The target is the 5-oxoprolinase subunit PxpB from Chloroflexota.

Target sequence: MSNPKIFYHGDSTAIIKFGDKIDEDINILVHKFLESLVRGFSEYSSILDIYPTYNSIIIDYDPNKILYENIKEKINLINSEFDSSDNEKKHYKIIEIPVKYGGEFGPDLKRMSKALNITEKKIIQIHSSQKYRVHMIGFMPGFPYLGGLDKRISFPRLDEPRLAVPEGSVGIAGDQTGIYPFSSPGGWNIIGRTNLKLFDSKKNPPNLIISGSYIKFKIQND

Starting minibinder: DWEERKARIFRFIYNSPDEEAVLSAYGEFALAQGFSPEEAARYVRRLRNFIDAHPDDPGIRYLF

Predicted structure:
């Protein structure tokens, strides 16, 4: 399906929806179309923000400068020229994330191992053996929303969040894996920790992990 | 006490049914992390739009 649905929302928001679920093929389409939208709207001072979610693109505009119908017409024009079949993935950079698994860095790994009846080593091997698509960056800068967790290591989130999850903690919650960019309370099962800084306002770009890219976890033995 | 304030904000975000109160708490969190008022407002606006675009998603508490 190459015809996304376009919705008016609030006074000043247009939403382009590509599907109803978290899905890698949908998200690839989201990011390819996002590139076309950013380019097509690049000279529009009336556009305040354009950003993706895992299955949609959101456009904030100045309603005093442009009407929703004009934005919709532009989106439809861009879509008419859009080639969704040009699907070259060879140029995506895979960002390697070194992870110290288990022990003090992964306090939930032993409990998961017992509950799943899988060795800690096997959980680590499964988790680190695949790449993960970054569907979006969350609402805290640097928090990647990853898809593709192997169902063998799926594990329900904690009923009560921990008071403090250390920065760089790598976790599993349901069918998701991810990395905490800041020390925060959190309900994910923590299996490891990275020393990489996911957000650094002094860098350009400031986010280490970019929406629409891929990451792979690398076992750090130190 | 910043760690205690941070914990209260996140617990409120995790448990509140009130979208406007959650968005206000999220804005306070962003400012406390050192983001400018402009950046904090942008992130609050993005979160509001995300919640509104995903009515079947249980919201921000599954983003952490």

All structures and binding effects here are computed, and confirming them would take experiments.

Once F10W+L47K is introduced, the predicted interaction with the target stays about as strong. Binder Trp10 keeps the contacts Phe10 has with target Ser184 and Pro185 but gives up Met140. Binder Lys47 lies against target Phe139 as the leucine does, presumably using its aliphatic stem. Binder Tyr26 and Leu63 leave that ring while Tyr43 moves onto it. The starting design remains the current lead.

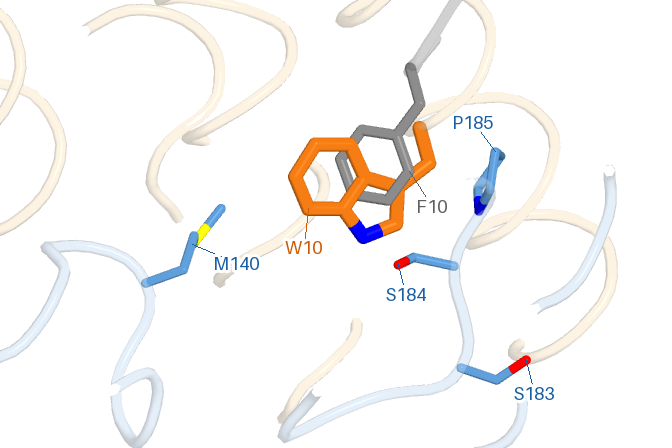
F10W near target Met140, Ser184 and Pro185, with the old side chain gray, the new one orange and target residues blue. The close-ups each come from a single predicted structure, whose polar contacts are dashed; the discussion ignores those that don't recur across predictions.

R45N+R61F seems to diminish predicted affinity. Binder Arg45 forms a salt bridge with target Asp60, whereas the neutral Asn45 offers only a hydrogen bond. Binder Phe61 settles against target Arg157, which Arg61 only grazes, but the binder's first helix loses contacts with target Met140, Ser183 and Ser184. The missing charge pair is a plausible cause, though neither edit is tested alone.

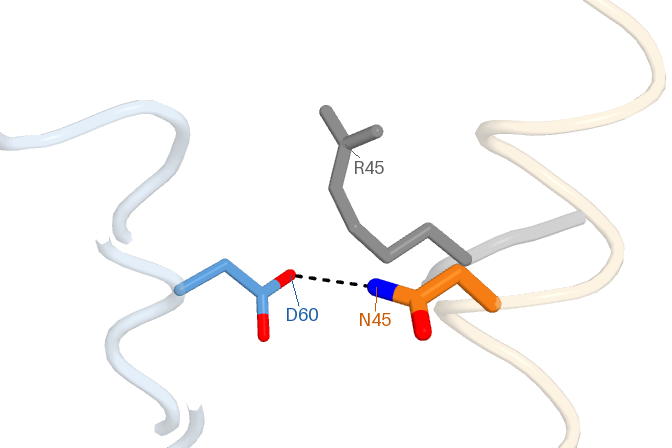
R45N beside target Asp60.

As for A7W+F10K+Y14M+L63F, the binder is predicted to bind about as well as before. In its first helix, Trp7 spreads over target Leu163, Ser184 and Pro185. Binder Lys10 preserves the phenylalanine's packing and adds a hydrogen bond to the target Pro185 backbone, while binder Met14 still meets target Pro161. In the binder's tail, Phe63 keeps target Tyr145 and trades Phe139 for Met136 and Gly138. The added contacts bring no evident gain, and the edits are dropped.

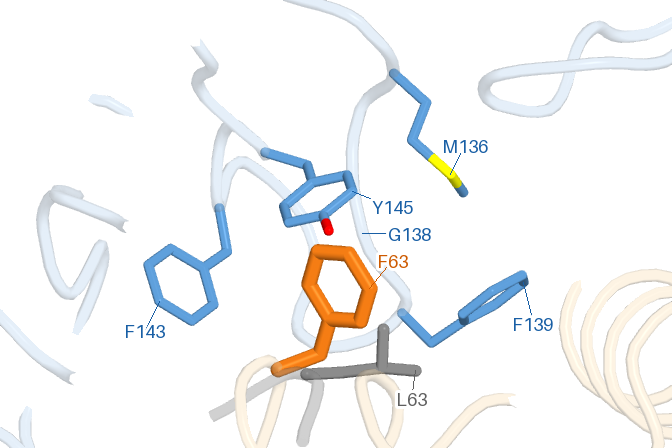
L63F among target Met136, Gly138, Phe139 and Tyr145.

Predicted effect on affinity, R11M+H54R: detrimental. Binder Met11 reaches a nonpolar patch of target Pro161, Leu163 and Pro185 that Arg11 hardly engages. However, binder His54 hydrogen-bonds to target Thr53 and Asn55 and rests against Tyr54, whereas Arg54 finds no lasting partner. Binder Ala53 also slips off target Ile15. These losses may outweigh the methionine's new packing.

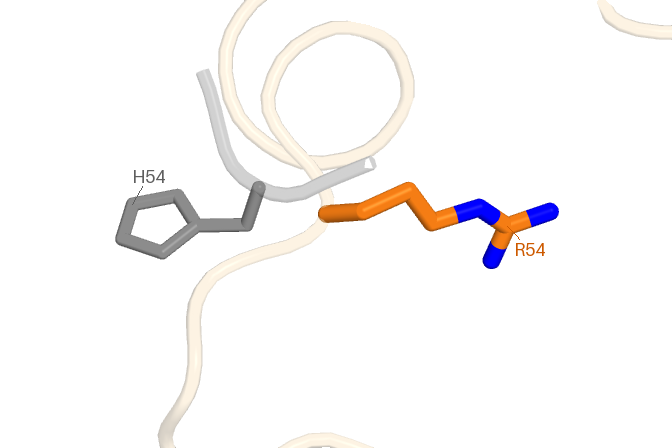
H54R, with the old binder overlaid on the new pose and no target residue near enough to draw.

Swapping in H54N+Y62Q is expected to leave an about equally good binder. Binder Asn54 only brushes target Lys17, Thr53 and Asn55, so the histidine's hydrogen bonds appear dispensable in this combination. Binder Gln62 exchanges the tyrosine's packing against target Arg157 for a backbone hydrogen bond to Trp188, and binder Phe10 shifts toward target Pro161 and Gly186. The current lead is unchanged.

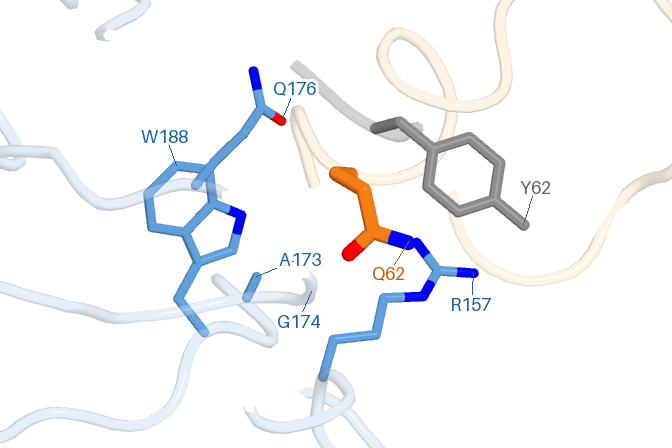
Y62Q near target Arg157, Gln176 and Trp188.

If R42K+F50W+L63P+F64I is made, the binder is predicted to bind about equally well. Binder Lys42 makes firmer contact with target Asp49, while binder Trp50 keeps target Met136 and Phe139 but loses Thr53 and Tyr54. In the binder's tail, Pro63 retains only target Tyr145. Binder Ile64, replacing a loosely placed phenylalanine, nestles against target Tyr180 and Gly186, and its backbone bonds to Arg157 and Trp188. Gains and losses seem to cancel, and the mutant is set aside.

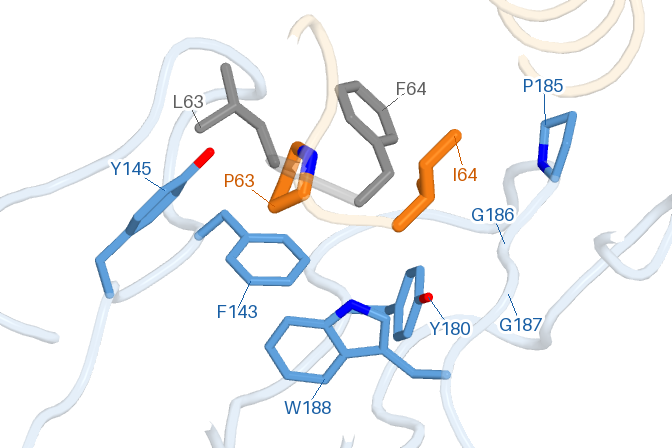
F64I and L63P near target Phe143, Tyr145, Tyr180 and Trp188.

Once Y26L+R46K+A53Q+Y62I is introduced, the predicted interaction weakens. The mutant cannot be placed reliably on the target, so only the old contacts offer clues. Binder Tyr26 lies against target Phe139 and hydrogen-bonds to its backbone, a bond no leucine side chain can make. Binder Arg46 pairs with target Asp49 and touches Tyr51 and Phe139, and lysine keeps its charge but lacks the flat guanidinium group. Binder Ala53 and Tyr62 also contact the target, at Ile15 and Arg157 respectively, so any of the edits could contribute.

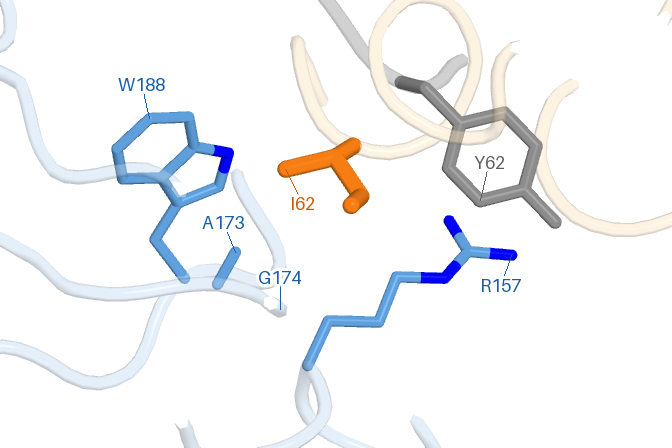
Y62I near target Arg157, Ala173, Gly174 and Trp188.

Y14W+A53L seems to leave predicted affinity intact. Binder Trp14 extends beyond target Pro161 to Arg157 and Gly187. Binder Leu53 reaches both Ile15 and Ile58 on the target's strands, a natural aliphatic match, but the backbone bond from this position to target Lys17 disappears. Neighbouring binder His54 also loses its bond to target Asn55, which may help offset the extra packing. Neither edit is kept from this mutant.

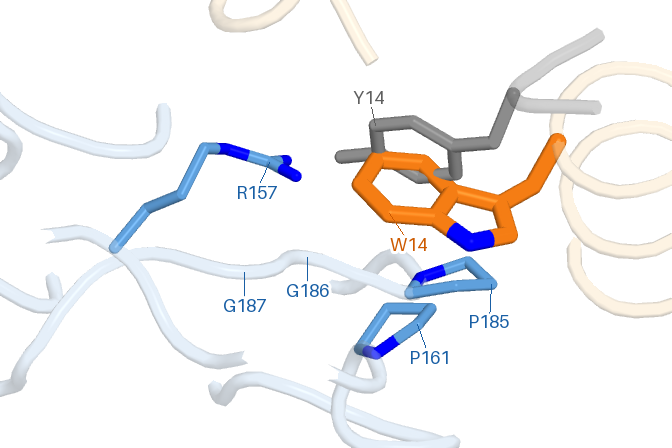
Y14W near target Arg157, Pro161 and Gly187.

As for F29P+F35L, the binder ends up with worse predicted binding, and its position on the target is uncertain. Binder Phe29 only skims target Met140, but it sits in the second helix, which proline could distort. Binder Phe35, in the following loop, lies against target Pro141 and Phe199, a surface that leucine may cover less well. The two possibilities cannot be separated here.

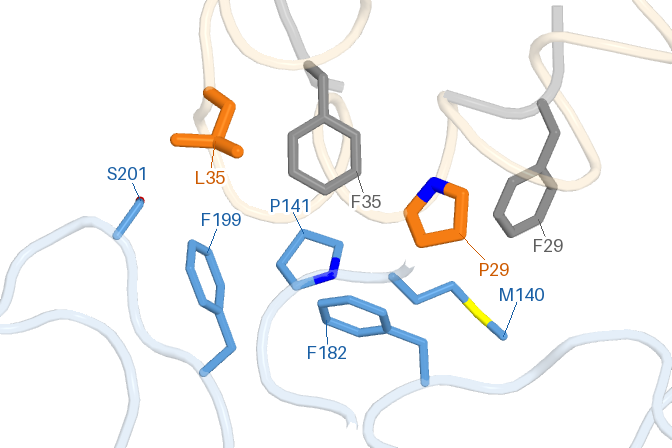
F35L and F29P near target Met140, Pro141, Phe182 and Phe199.

Predicted effect on affinity, Y62R+L63P: beneficial. The edited residues' own contacts do not explain this. Binder Arg62 loses the tyrosine's contact with target Arg157 and has no stable replacement, while binder Pro63 leaves target Phe139 and Tyr145 to hover near Phe143 and Trp188. Elsewhere, binder Tyr14 gains target Pro185, binder Phe29 gains target Pro141, and the backbone of binder Gln33 bonds to target Ser201, although other contacts lapse. The altered tail may let the helices seat differently. This mutant becomes the current lead.

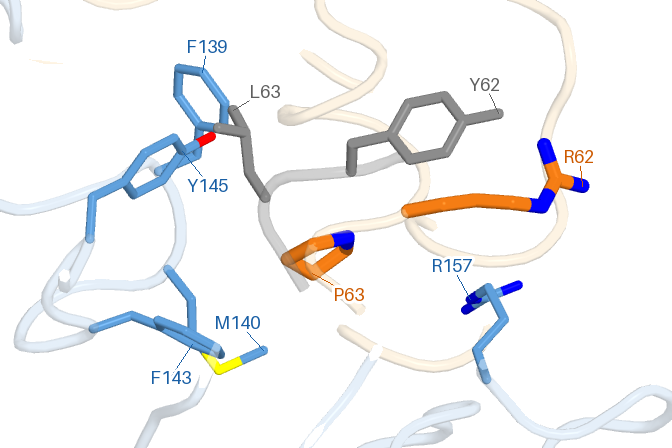
L63P and Y62R near target Phe139, Phe143, Tyr145 and Arg157.

Swapping in R42K+G59R+I60L+F64I is expected to give a weaker binder than the current lead. Binder Lys42 touches target Asp49 as the arginine does. Binder Arg59 now lies against target Phe139 and Tyr145, but binder Leu60 largely loses the isoleucine's hold on that Phe139. Binder Ile64 gains packing with target Met140, Phe143 and Tyr180, while its backbone bonding moves from Tyr180 and Trp188 to Arg157. The rearranged tail may fit less well, though the contacts point to no single cause.

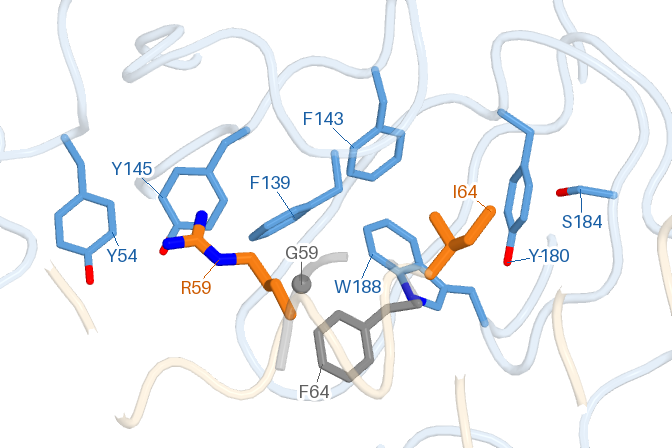
F64I and G59R near target Phe139, Phe143, Tyr145 and Tyr180.

If F10V+R11L+A53L+F64M is made, the binder is predicted to bind far better. The smaller binder Val10 retains target Met140 and Pro185, and binder Leu11 closes onto that proline, which Arg11 scarcely reaches. Binder Glu3 and Lys6 gain hydrogen bonds to target Ser183, suggesting a better seated first helix. Binder Leu53 fills out the contact with target Ile15 and Ile58, and binder Met64 makes a backbone bond to target Gly187 in place of Tyr180 and Trp188. A53L brings no gain alongside Y14W in the starting design, so any benefit from it may depend on context. All four edits pass together into the current lead.

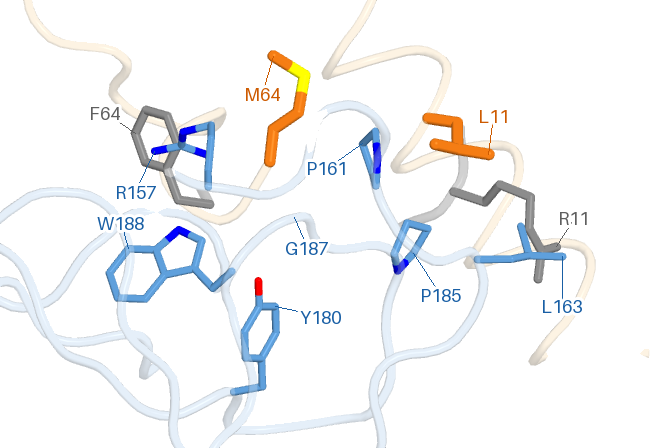
F64M and R11L near target Leu163, Tyr180, Pro185 and Gly187.

Once A7I+R46N+I60T+M64Q is introduced, the predicted interaction weakens greatly, and no dependable bound arrangement emerges. Asparagine cannot reproduce the salt bridge from binder Arg46 to target Asp49. Isoleucine may crowd the spot where binder Ala7 meets target Pro185, and threonine offers target Phe139 and Met140 less nonpolar surface than binder Ile60 does. Binder Met64 interacts through its backbone, so the effect of replacing it is harder to read.

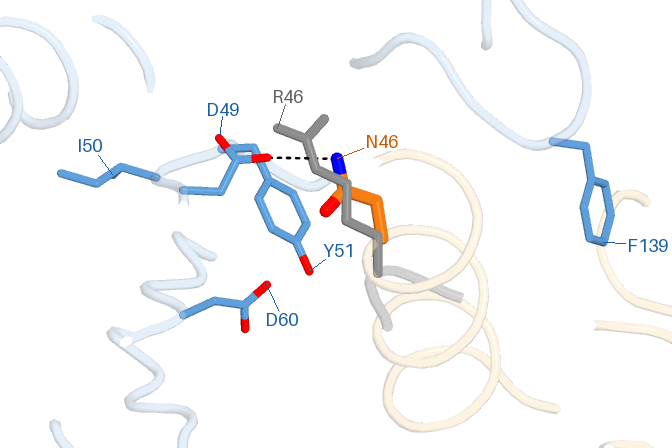
R46N near target Asp49, Tyr51 and Phe139.

A7I+R46F+F50M+D57L seems to diminish predicted affinity sharply, again without a trustworthy placement. Binder Phe50 spans target Thr53, Tyr54, Met136 and Phe139, which a flexible methionine may fill poorly. Binder Asp57 hydrogen-bonds to target Tyr54 and Tyr145, as a leucine side chain cannot. This mutant and the previous one share A7I and the loss of binder Arg46, making both changes suspects without isolating either.

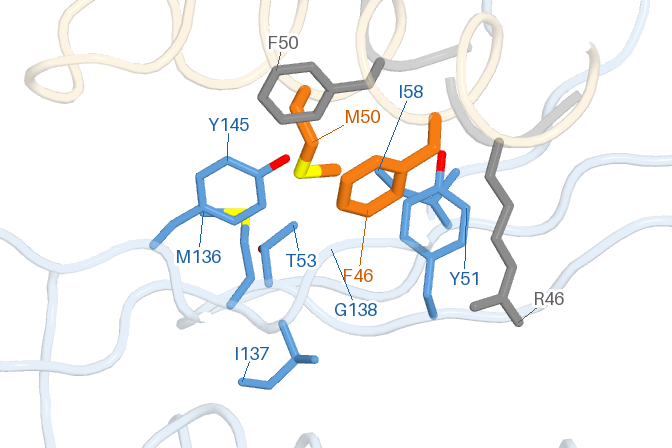
F50M and R46F near target Tyr51, Thr53, Met136 and Tyr145.

As for R62Y+M64I, the binder is predicted to end up binding far worse. In the current lead, binder Arg62 is now well engaged: it lies against target Tyr145 and Trp188 and hydrogen-bonds to Gln176 and the Pro144 backbone, while its own backbone bonds to Trp188. Tyrosine keeps only a glancing contact with that tryptophan. Binder Ile64 trades the bond to target Gly187 for one to Arg157 and touches Pro185 and Gly186, while the binder's first helix loses some bonding to target Ser183. Losing the arginine's network is the likeliest explanation, though M64I may share responsibility.

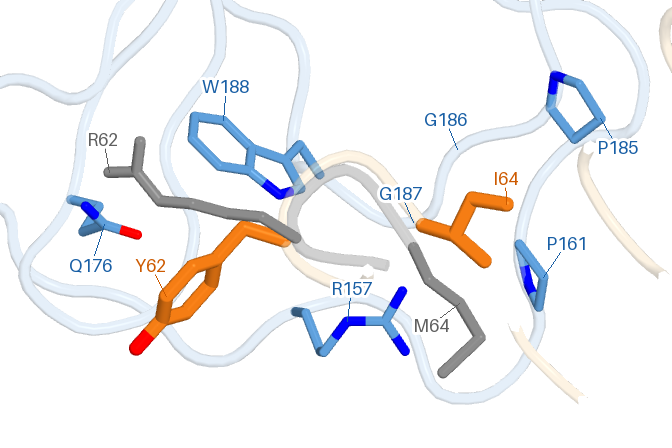
M64I and R62Y near target Arg157, Gln176, Gly187 and Trp188.

The best design overall carries F10V+R11L+A53L+Y62R+L63P+F64M. It is predicted to bind far better than the starting design, with a confidently modelled interface.

Final sequence: DWEERKARIVLFIYNSPDEEAVLSAYGEFALAQGFSPEEAARYVRRLRNFIDLHPDDPGIRRPM

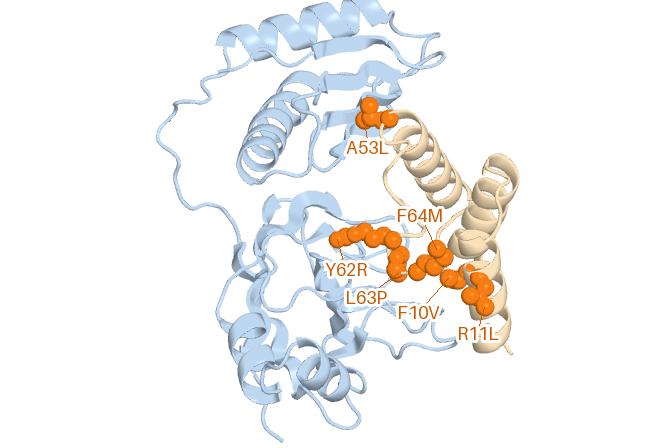
The whole final complex, with the target pale blue, the binder pale orange and side chains that differ from the start as orange spheres.

The predictions favor a binder whose third helix meets the target's strands with both charge and nonpolar bulk. Binder Arg45 and Arg46 pair with target Asp60 and Asp49, and polar binder Asn49 and Asp52 bond to target Tyr51 and His9. An aromatic residue at binder position 50 covers target Met136 and Phe139, with leucine at 53 against target Ile15 and Ile58.

Around target Pro185, the favored first helix has alanine at 7, aliphatic residues at 10 and 11 and tyrosine at 14, with Glu3 and Lys6 bonding to target Ser183. Binder aromatics at 26, 29 and 35 cover the target's Phe139 to Pro141 loop and Phe199. In the binder's tail, the predictions favor aspartate at 57 for target Tyr54 and Tyr145, isoleucine at 60 for Phe139 and Met140, and arginine at 62 for Gln176 and Trp188. Proline at 63 and methionine at 64 then offer their backbone to target Gly187.

Because every mutant combines edits, the things to avoid are inferences: removing the charge at binder position 45 or 46, replacing Arg62 once it is engaged, enlarging Ala7 once it sits against the target, or putting proline in the second helix. Larger side chains that simply touch more of the target do not reliably improve predicted binding.